Designing a nanobody against a FAS1 domain-containing protein

The target is a FAS1 domain-containing protein from Fodinibius.

Target sequence: MKYFQKIFRFALTLSLLIAFSDVHAQSILEKLKSNSQTSQFAQALENTGVDNRINQAGPFTVFAPTNAAFDKLSVGQKSDSNLLLNHILTGMATERSLRAMSDITCLSGKTISVQNKNSTNLTIESNRISVSNIKTSNGVIHIIDGVIK

Starting nanobody, numbered sequentially along the chain: QVQLVESGGGLVQTGGSLRLSCAASGRTSSLAAMGWFRQAPGKEREFVSSIYLSDGRTFYANSVKGRFTISRDNAKNTVYLQMNSLKAEDTAVYYCAAAKRPRGFLPDENNYNYWGQGTQVTVSS

Predicted complex (target, then binder):
Amino acid sequence: MKYFQKIFRFALTLSLLIAFSDVHAQSILEKLKSNSQTSQFAQALENTGVDNRINQAGPFTVFAPTNAAFDKLSVGQKSDSNLLLNHILTGMATERSLRAMSDITCLSGKTISVQNKNSTNLTIESNRISVSNIKTSNGVIHIIDGVIK
Amino acid sequence: QVQLVESGGGLVQTGGSLRLSCAASGRTSSLAAMGWFRQAPGKEREFVSSIYLSDGRTFYANSVKGRFTISRDNAKNTVYLQMNSLKAEDTAVYYCAAAKRPRGFLPDENNYNYWGQGTQVTVSS
């Protein structure tokens, strides 16, 4: 009994330390902010308060535009909450599960298409996924080469 | 615990129909969604169809839309997959799956806590 209780407490504390220290699973927002390709989209999420929609347990799926794509938007578009919400799903939608679908519905209520489902050029509403399945503590990120309008 | 038992698989000719059943037993009141996945030899398991048990909202893989229909009988804790216009590419082991607290995107297999042992469907040309 005594050794079981010690082992249980040790395992619990080790799990907490791992979660805090070196395998810190960053949230979607933290990953977007720290990634050099998605920092402008992350800033827009914070500036609009849309980040509150994904600052929860989730899971969520985010299609994150590259900075190159996002920088082409007008100031008004960068602050348009519905445009940003086009990029967010509830639930964990991995690349493999997306390939099973022809369309999906975003948090904005917009239905977006899934294209090129049998190739390396998997495409969401005509935007190619360049990096897929970025795991986070509360969902998954797919980096896209355009903006879902 | 929840147990899932599939039935209704078999051999059928192209263009034919089959109806699969999945009966859930055990702590079934905890279930919020059920669905079907399939795996052909040498391929990854893929989504087929799913249904929310509370409101009956459904999802279908594009490859089966218009041919397959998922339905539920909550009184019997059973879901059905009506498979019409079967093609050789539908040949697979079909697995029933059930989820306690699915989070939105039911086509993703990571939502499912419980899995059946599968039933073989073979479509001969």
């Amino acid at each position: 009994m005594k050794y079981f209780q010690k082992i249980f407490r040790f395992a619990l504390t080790l799990s907490l330390l791992i979660a805090f220290s070196d395998v810190h699973a960053q949230s979607i927002l933290e990953k977007l902010k720290s990634n050099s390709q998605t920092s402008q989209f992350a800033q827009a999420l914070e500036n609009t308060g849309v980040d509150n929609r994904i600052n929860q347990a989730g899971p969520f799926t985010v299609f994150a535009p590259t900075n190159a794509a996002f920088d082409k938007l007008s100031v008004g578009q960068k602050s348009d909450s519905n445009l940003l919400l086009n990029h967010i799903l509830t639930g964990m939608a991995t690349e493999r599960s997306l390939r099973a679908m022809s369309d999906i519905t975003c948090l904005s209520g917009k239905t977006i298409s899934v294209q090129n489902k049998n190739s390396t050029n998997l495409t969401i509403e005509s935007n190619r996924i360049s990096v897929s399945n970025i795991k986070t503590s509360n969902g998954v990120i797919h980096i896209i080469d355009g903006v879902i309008k | 615990q929840v147990q899932l038992v599939e039935s209704g698989g078999g051999l059928v000719q192209t263009g034919g129909s089959l109806r699969l059943s999945c009966a859930a037993s055990g702590r079934t009141s905890s279930l919020a969604a059920m669905g079907w996945f399939r795996q052909a030899p040498g391929k990854e398991r893929e989504f087929v169809s799913s249904i929310y048990l509370s409101d009956g909202r459904t999802f279908y893989a594009n490859s089966v839309k218009g041919r397959f229909t998922i339905s539920r009988d909550n009184a019997k804790n059973t879901v059905y997959l009506q498979m019409n216009s079967l093609k050789a590419e539908d040949t697979a082991v079909y697995y029933c799956a059930a989820a306690k607290r699915p989070r939105g995107f039911l086509p993703d297999e990571n939502n499912y806590n419980y899995w059946g042992q599968g039933t073989q469907v073979t479509v001969s040309s």

Every structure and binding change described here is computed by a model rather than measured.

1. What happens when N110E puts a negative charge into the binder's CDR3 loop? Result: Predicted affinity decreases sharply, and the starting design stays the running best. N110 only grazes target M92 and T94. The variant cannot be placed reliably on the target, so it is unclear whether charge, length or loop shape is responsible.

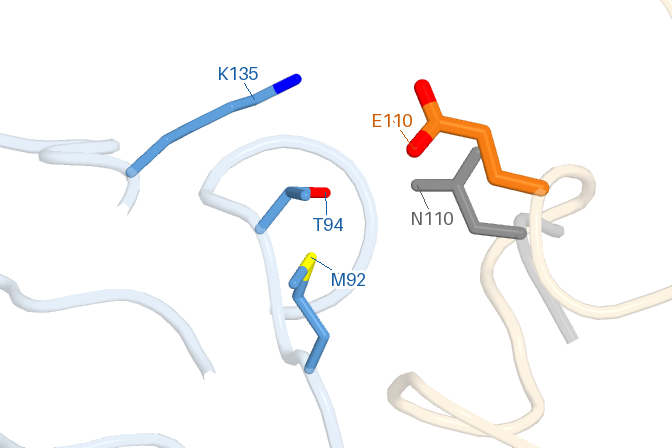
N110E near target M92, T94 and K135, with the old side chain gray, the new one orange and target residues blue. Each close-up shows one of several predicted models, with close polar atoms joined by dashes; the text counts only contacts that most of the models share.

2. What does F105Y do by adding a hydroxyl to a CDR3 ring? Result: The modelled interaction gets much stronger, and this becomes the running best. F105 rests against target G91, A93, S97, M101 and I104. Y105 sits against target A93, S97, L98 and I104, hydrogen-bonds to the S97 backbone and pairs its own backbone with that of T90. Anchoring the ring with hydrogen bonds probably outweighs binder R103's lost contacts with target G58, P59 and G91.

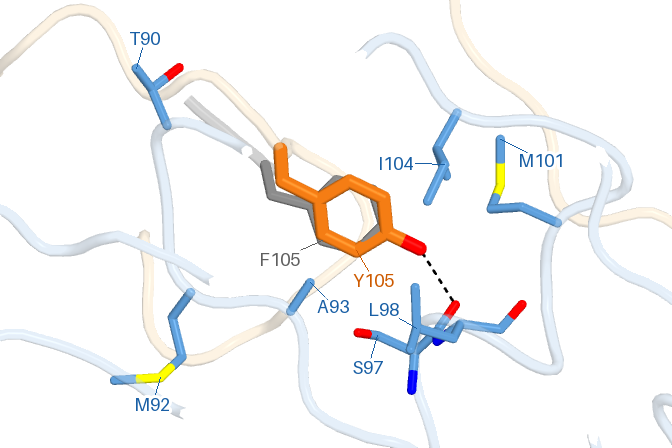
F105Y among target T90, A93, S97, L98, M101 and I104.

3. How does Y105S, with a hydroxyl but no ring, compare? Result: It is predicted to be very harmful, so tyrosine stays. No dependable binding arrangement emerges. Serine is probably too short to fill the space beside target A93, L98 and I104 or to reach the S97 backbone.

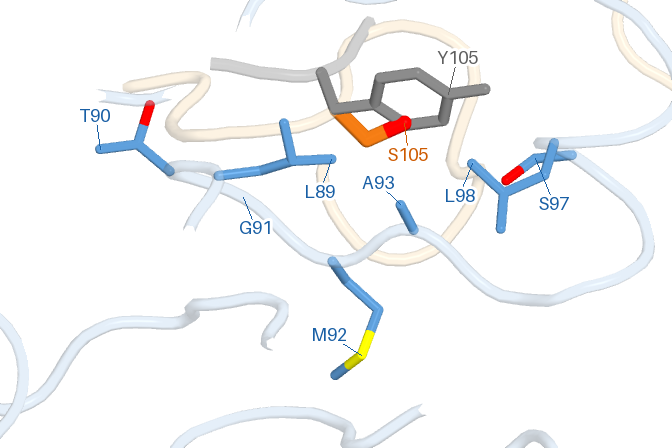
Y105S overlaid on the earlier design's pose, near target T90, A93, S97 and L98.

4. What if G104E gives the neighboring CDR3 position a side chain? Result: Predicted affinity increases, and the mutation joins the running best. Glycine brushes target T90 and G91, and glutamate adds only a light touch on P59. Elsewhere, binder N62 meets target M101, and binder R101 hydrogen-bonds to the target G58 backbone. The benefit may therefore come indirectly, through how the loop sits.

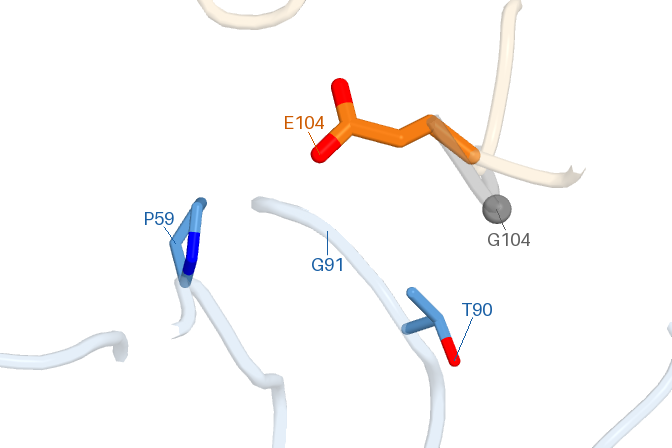
G104E beside target P59, T90 and G91.

5. What follows from Y105T, which installs a small, branched alcohol? Result: The variant is expected to be a much weaker binder and is dropped. The model finds no reliable counterpart to the arrangement in which tyrosine meets target A93, S97 and I104. As with serine, a hydroxyl without the ring seems insufficient.

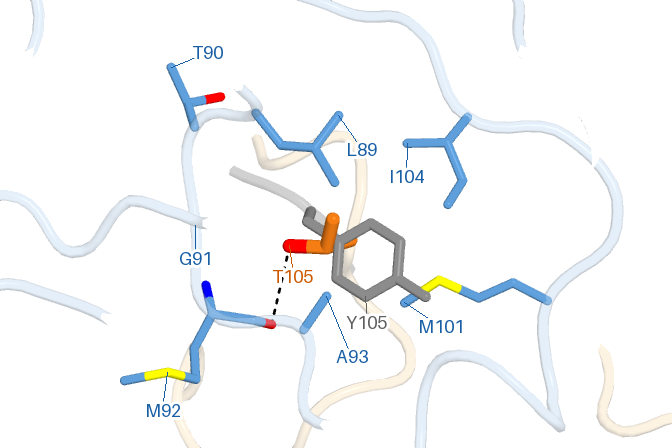
Y105T near target T90, A93, M101 and I104.

6. How does CDR3 respond when R103P constrains its backbone? Result: The mutation is predicted to impair binding greatly, leaving the running best unchanged. Arginine grazes target T90, while proline grazes T90 and G91. Binder Y105 gains contact with target M101, but the contacts that binder N62 and R101 acquired in trial 4 disappear. These shifts do not readily explain so large a drop.

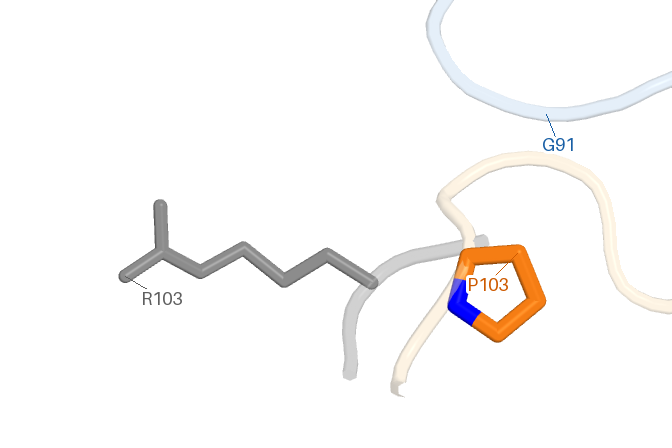
R103P beside target G91, with the old binder overlaid on the new pose.

7. What if R103P comes with N113D, also in CDR3? Result: The modelled interaction gets much weaker, and the pair is discarded. Beforehand, binder R103 only brushes target T90 and binder N113 has no lasting contact. Afterwards, the binder's placement is uncertain, so contacts offer no explanation.

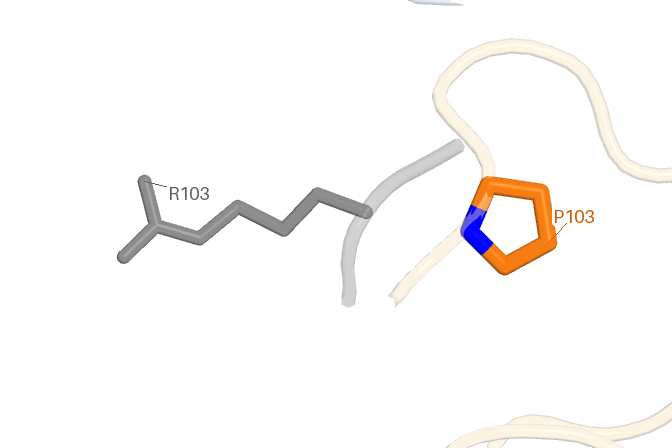
R103P with the variant overlaid on the earlier design's pose and no target residue close enough to draw.

8. What does Y52R do by exchanging a CDR2 ring for a positive charge? Result: It is predicted to be harmless but brings no clear gain, so it is not kept. Neither residue contacts the target steadily. Binder R103 gains contact with target P59 and G91, binder E104 gains a backbone hydrogen bond with target T90, and binder N62 loses target M101, all to little net effect.

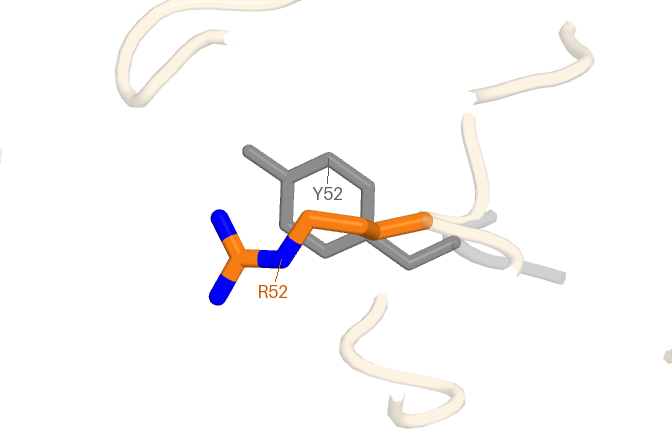
Y52R, with no target residue close enough to draw.

9. What happens when R103P is paired with D55G in CDR2? Result: The pair is predicted to improve binding, and both enter the running best. Position 55 has no steady target contact before or after. Where arginine only grazed target T90, proline now nestles against T90 and G91. Binder E104 gains a backbone hydrogen bond with target T90, and binder Y105 adds contact with target M92 and a hydrogen bond to S97. The trial 4 contacts of binder N62 and R101 are again lost. Only D55G separates this design from trial 6, so it appears helpful alongside proline, though no direct contact explains why and its effect alone is untested.

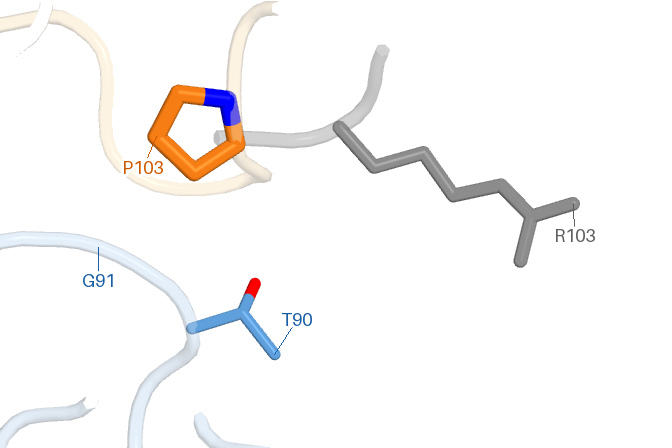
R103P beside target T90 and G91.

10. How do P107Q and E109Y fare together in CDR3? Result: Predicted affinity decreases steeply, and neither is kept. Binder P107 lies against target M101, and binder E109 forms a salt bridge with target R96. The variant has no trustworthy placement. Losing proline's rigid, nonpolar ring or glutamate's charge could each be responsible.

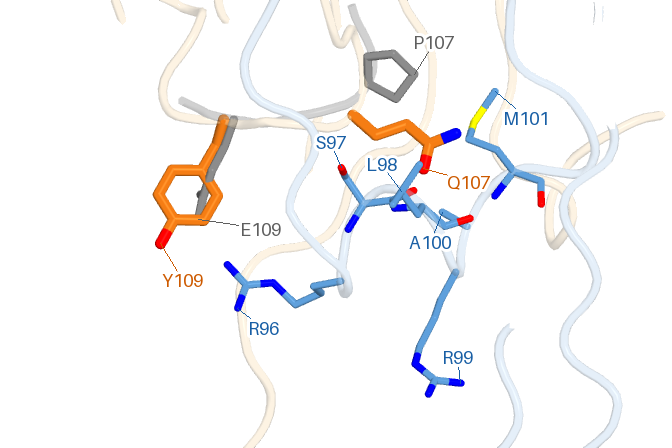
P107Q and E109Y overlaid on the earlier design's pose, near target R96, S97, A100 and M101.

11. What about F59M in CDR2 with D108V in CDR3? Result: This pair is predicted to be very harmful and is set aside. Binder F59 has no steady contact, whereas binder D108 touches target M92 and hydrogen-bonds with T94, its backbone and S97. The variant cannot be positioned with confidence. Valine's side chain cannot supply those bonds, a plausible cause, although the mutations are not tested separately.

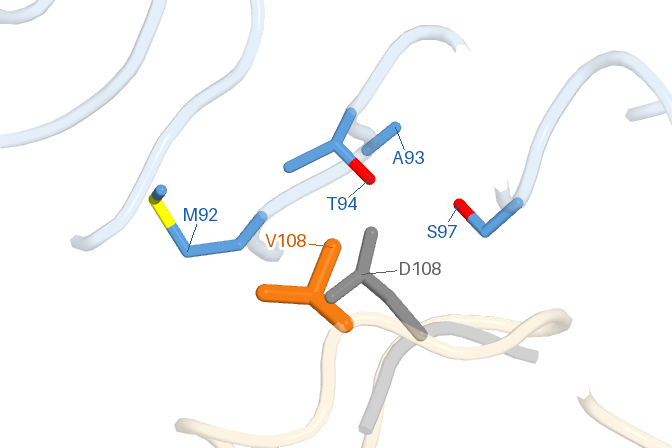
D108V overlaid on the earlier design's pose, near target M92, A93, T94 and S97.

12. What does N111F do by replacing a CDR3 amide with a ring? Result: A much weaker binder is expected, so asparagine stays. In the running best, N111 lies against target M92 and hydrogen-bonds to its backbone. No reliable complex emerges with phenylalanine, which lacks the polar group and may be too bulky.

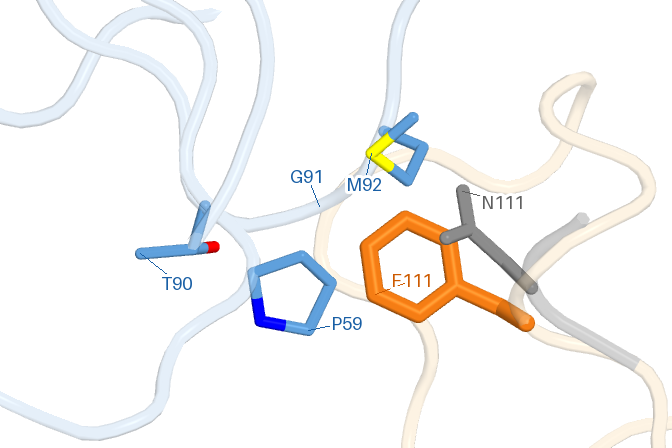
N111F overlaid on the earlier design's pose, near target P59, T90, G91 and M92.

13. What if E104Y and Y105G move the tyrosine one position earlier? Result: The modelled interaction gets far weaker, and the running best stands. Binder Y105 occupies a pocket lined by target L89, M92, A93, S97, L98 and I104, while binder E104 bonds with target T90. The variant's placement is unresolved. Glycine probably leaves the pocket empty, though E104Y may also contribute.

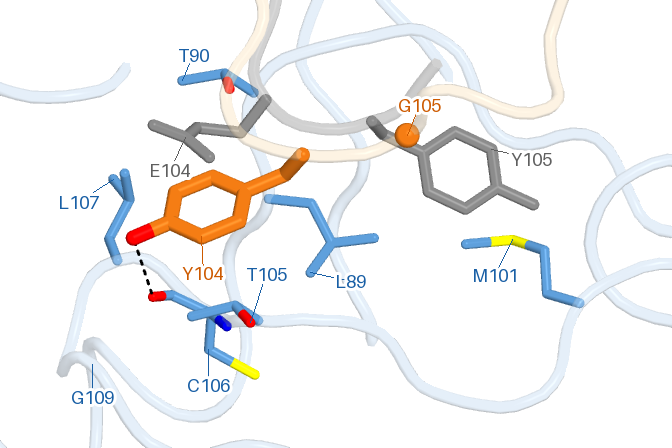
E104Y and Y105G near target L89, T90, M101 and C106.

14. How do E104M and Y105F, both less polar, affect the loop? Result: They are predicted to impair binding and are not retained. Methionine lies against target P59 and G91 but lacks glutamate's backbone bond with T90. Phenylalanine keeps its own backbone bond with target T90 and contacts with A93, S97 and I104, but loses the hydrogen bonds to S97 and L98. Binder P103 loses target G91, while binder D108 gains target A93. This fits the value of the hydroxyl in trial 2, although methionine's share is unknown.

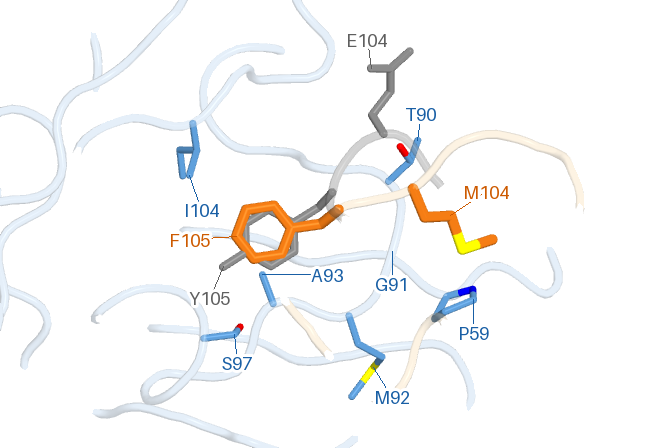
E104M and Y105F near target P59, T90, G91, A93, S97 and I104.

15. What happens with F59L in CDR2 and the larger ring of Y105W? Result: Predicted affinity decreases, and the running best is unchanged. Binder L59 picks up a faint contact with target M101. Tryptophan occupies much the same pocket and hydrogen-bonds to target S97, but lacks tyrosine's bonds to the T90, S97 and L98 backbones. Binder N62 and E104 gain packing against target M101 and T90 respectively, while binder P103 loses target G91. Bulk may not replace well-placed hydrogen bonds, though F59L could also matter.

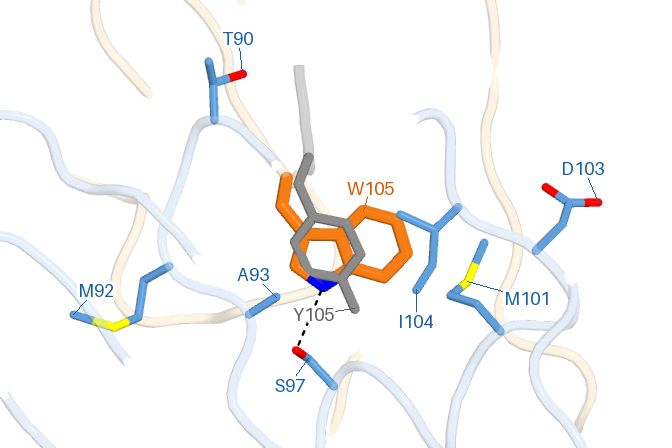
Y105W among target T90, M92, A93, S97, M101 and I104.

16. What do P103N and D108L do together in CDR3? Result: They are predicted to be strongly harmful, and neither is adopted. The model cannot settle on a bound arrangement. The pair removes both the proline resting against target T90 and G91 and the carboxylate bonding with target T94 and S97, and either loss could matter.

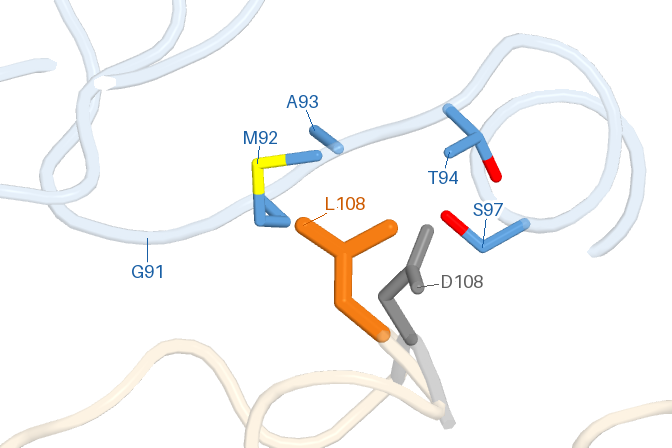
D108L overlaid on the earlier design's pose, near target M92, T94 and S97.

The overall best design comes from trial 9. It carries D55G, R103P, G104E and F105Y, has a confidently predicted interface and is expected to be a much stronger binder than the starting nanobody.

Final sequence: QVQLVESGGGLVQTGGSLRLSCAASGRTSSLAAMGWFRQAPGKEREFVSSIYLSGGRTFYANSVKGRFTISRDNAKNTVYLQMNSLKAEDTAVYYCAAAKRPPEYLPDENNYNYWGQGTQVTVSS

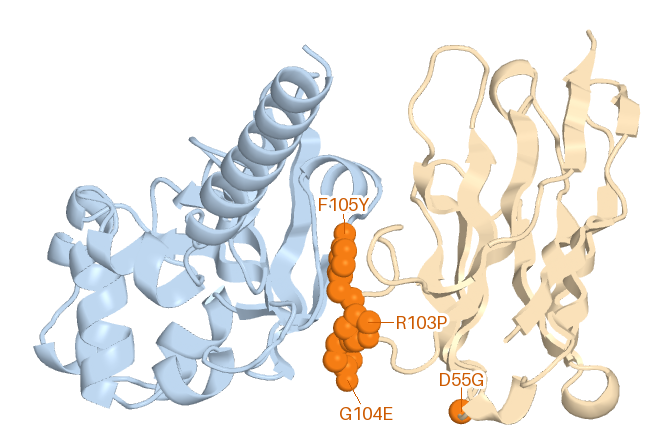
The whole final complex, with the target pale blue, the binder pale orange and side chains that differ from the start as orange spheres.

So what does this target want from a binder? Most clearly, the predictions favor tyrosine at binder position 105, with its ring against target A93, L98 and I104 and its hydroxyl apparently reaching the S97 backbone. They favor glutamate over glycine at binder position 104, and proline at 103 only when G55 accompanies it.

They also favor keeping a small amide at binder N111 for the target M92 backbone, and asparagine over glutamate at 110. Paired mutations suggest, less firmly, keeping binder D108 for target T94 and S97, binder P107 for target M101, and binder E109 for target R96. The framework contributes modelled contacts that no trial tests directly: binder E44 and R45 engage target R96, while binder F47, N62 and K65 meet the target stretch from A100 to S102.

The predictions argue against small side chains at binder position 105 and a bulky nonpolar ring at 111. More tentatively, they argue against giving up the acidic side chains at 108 and 109.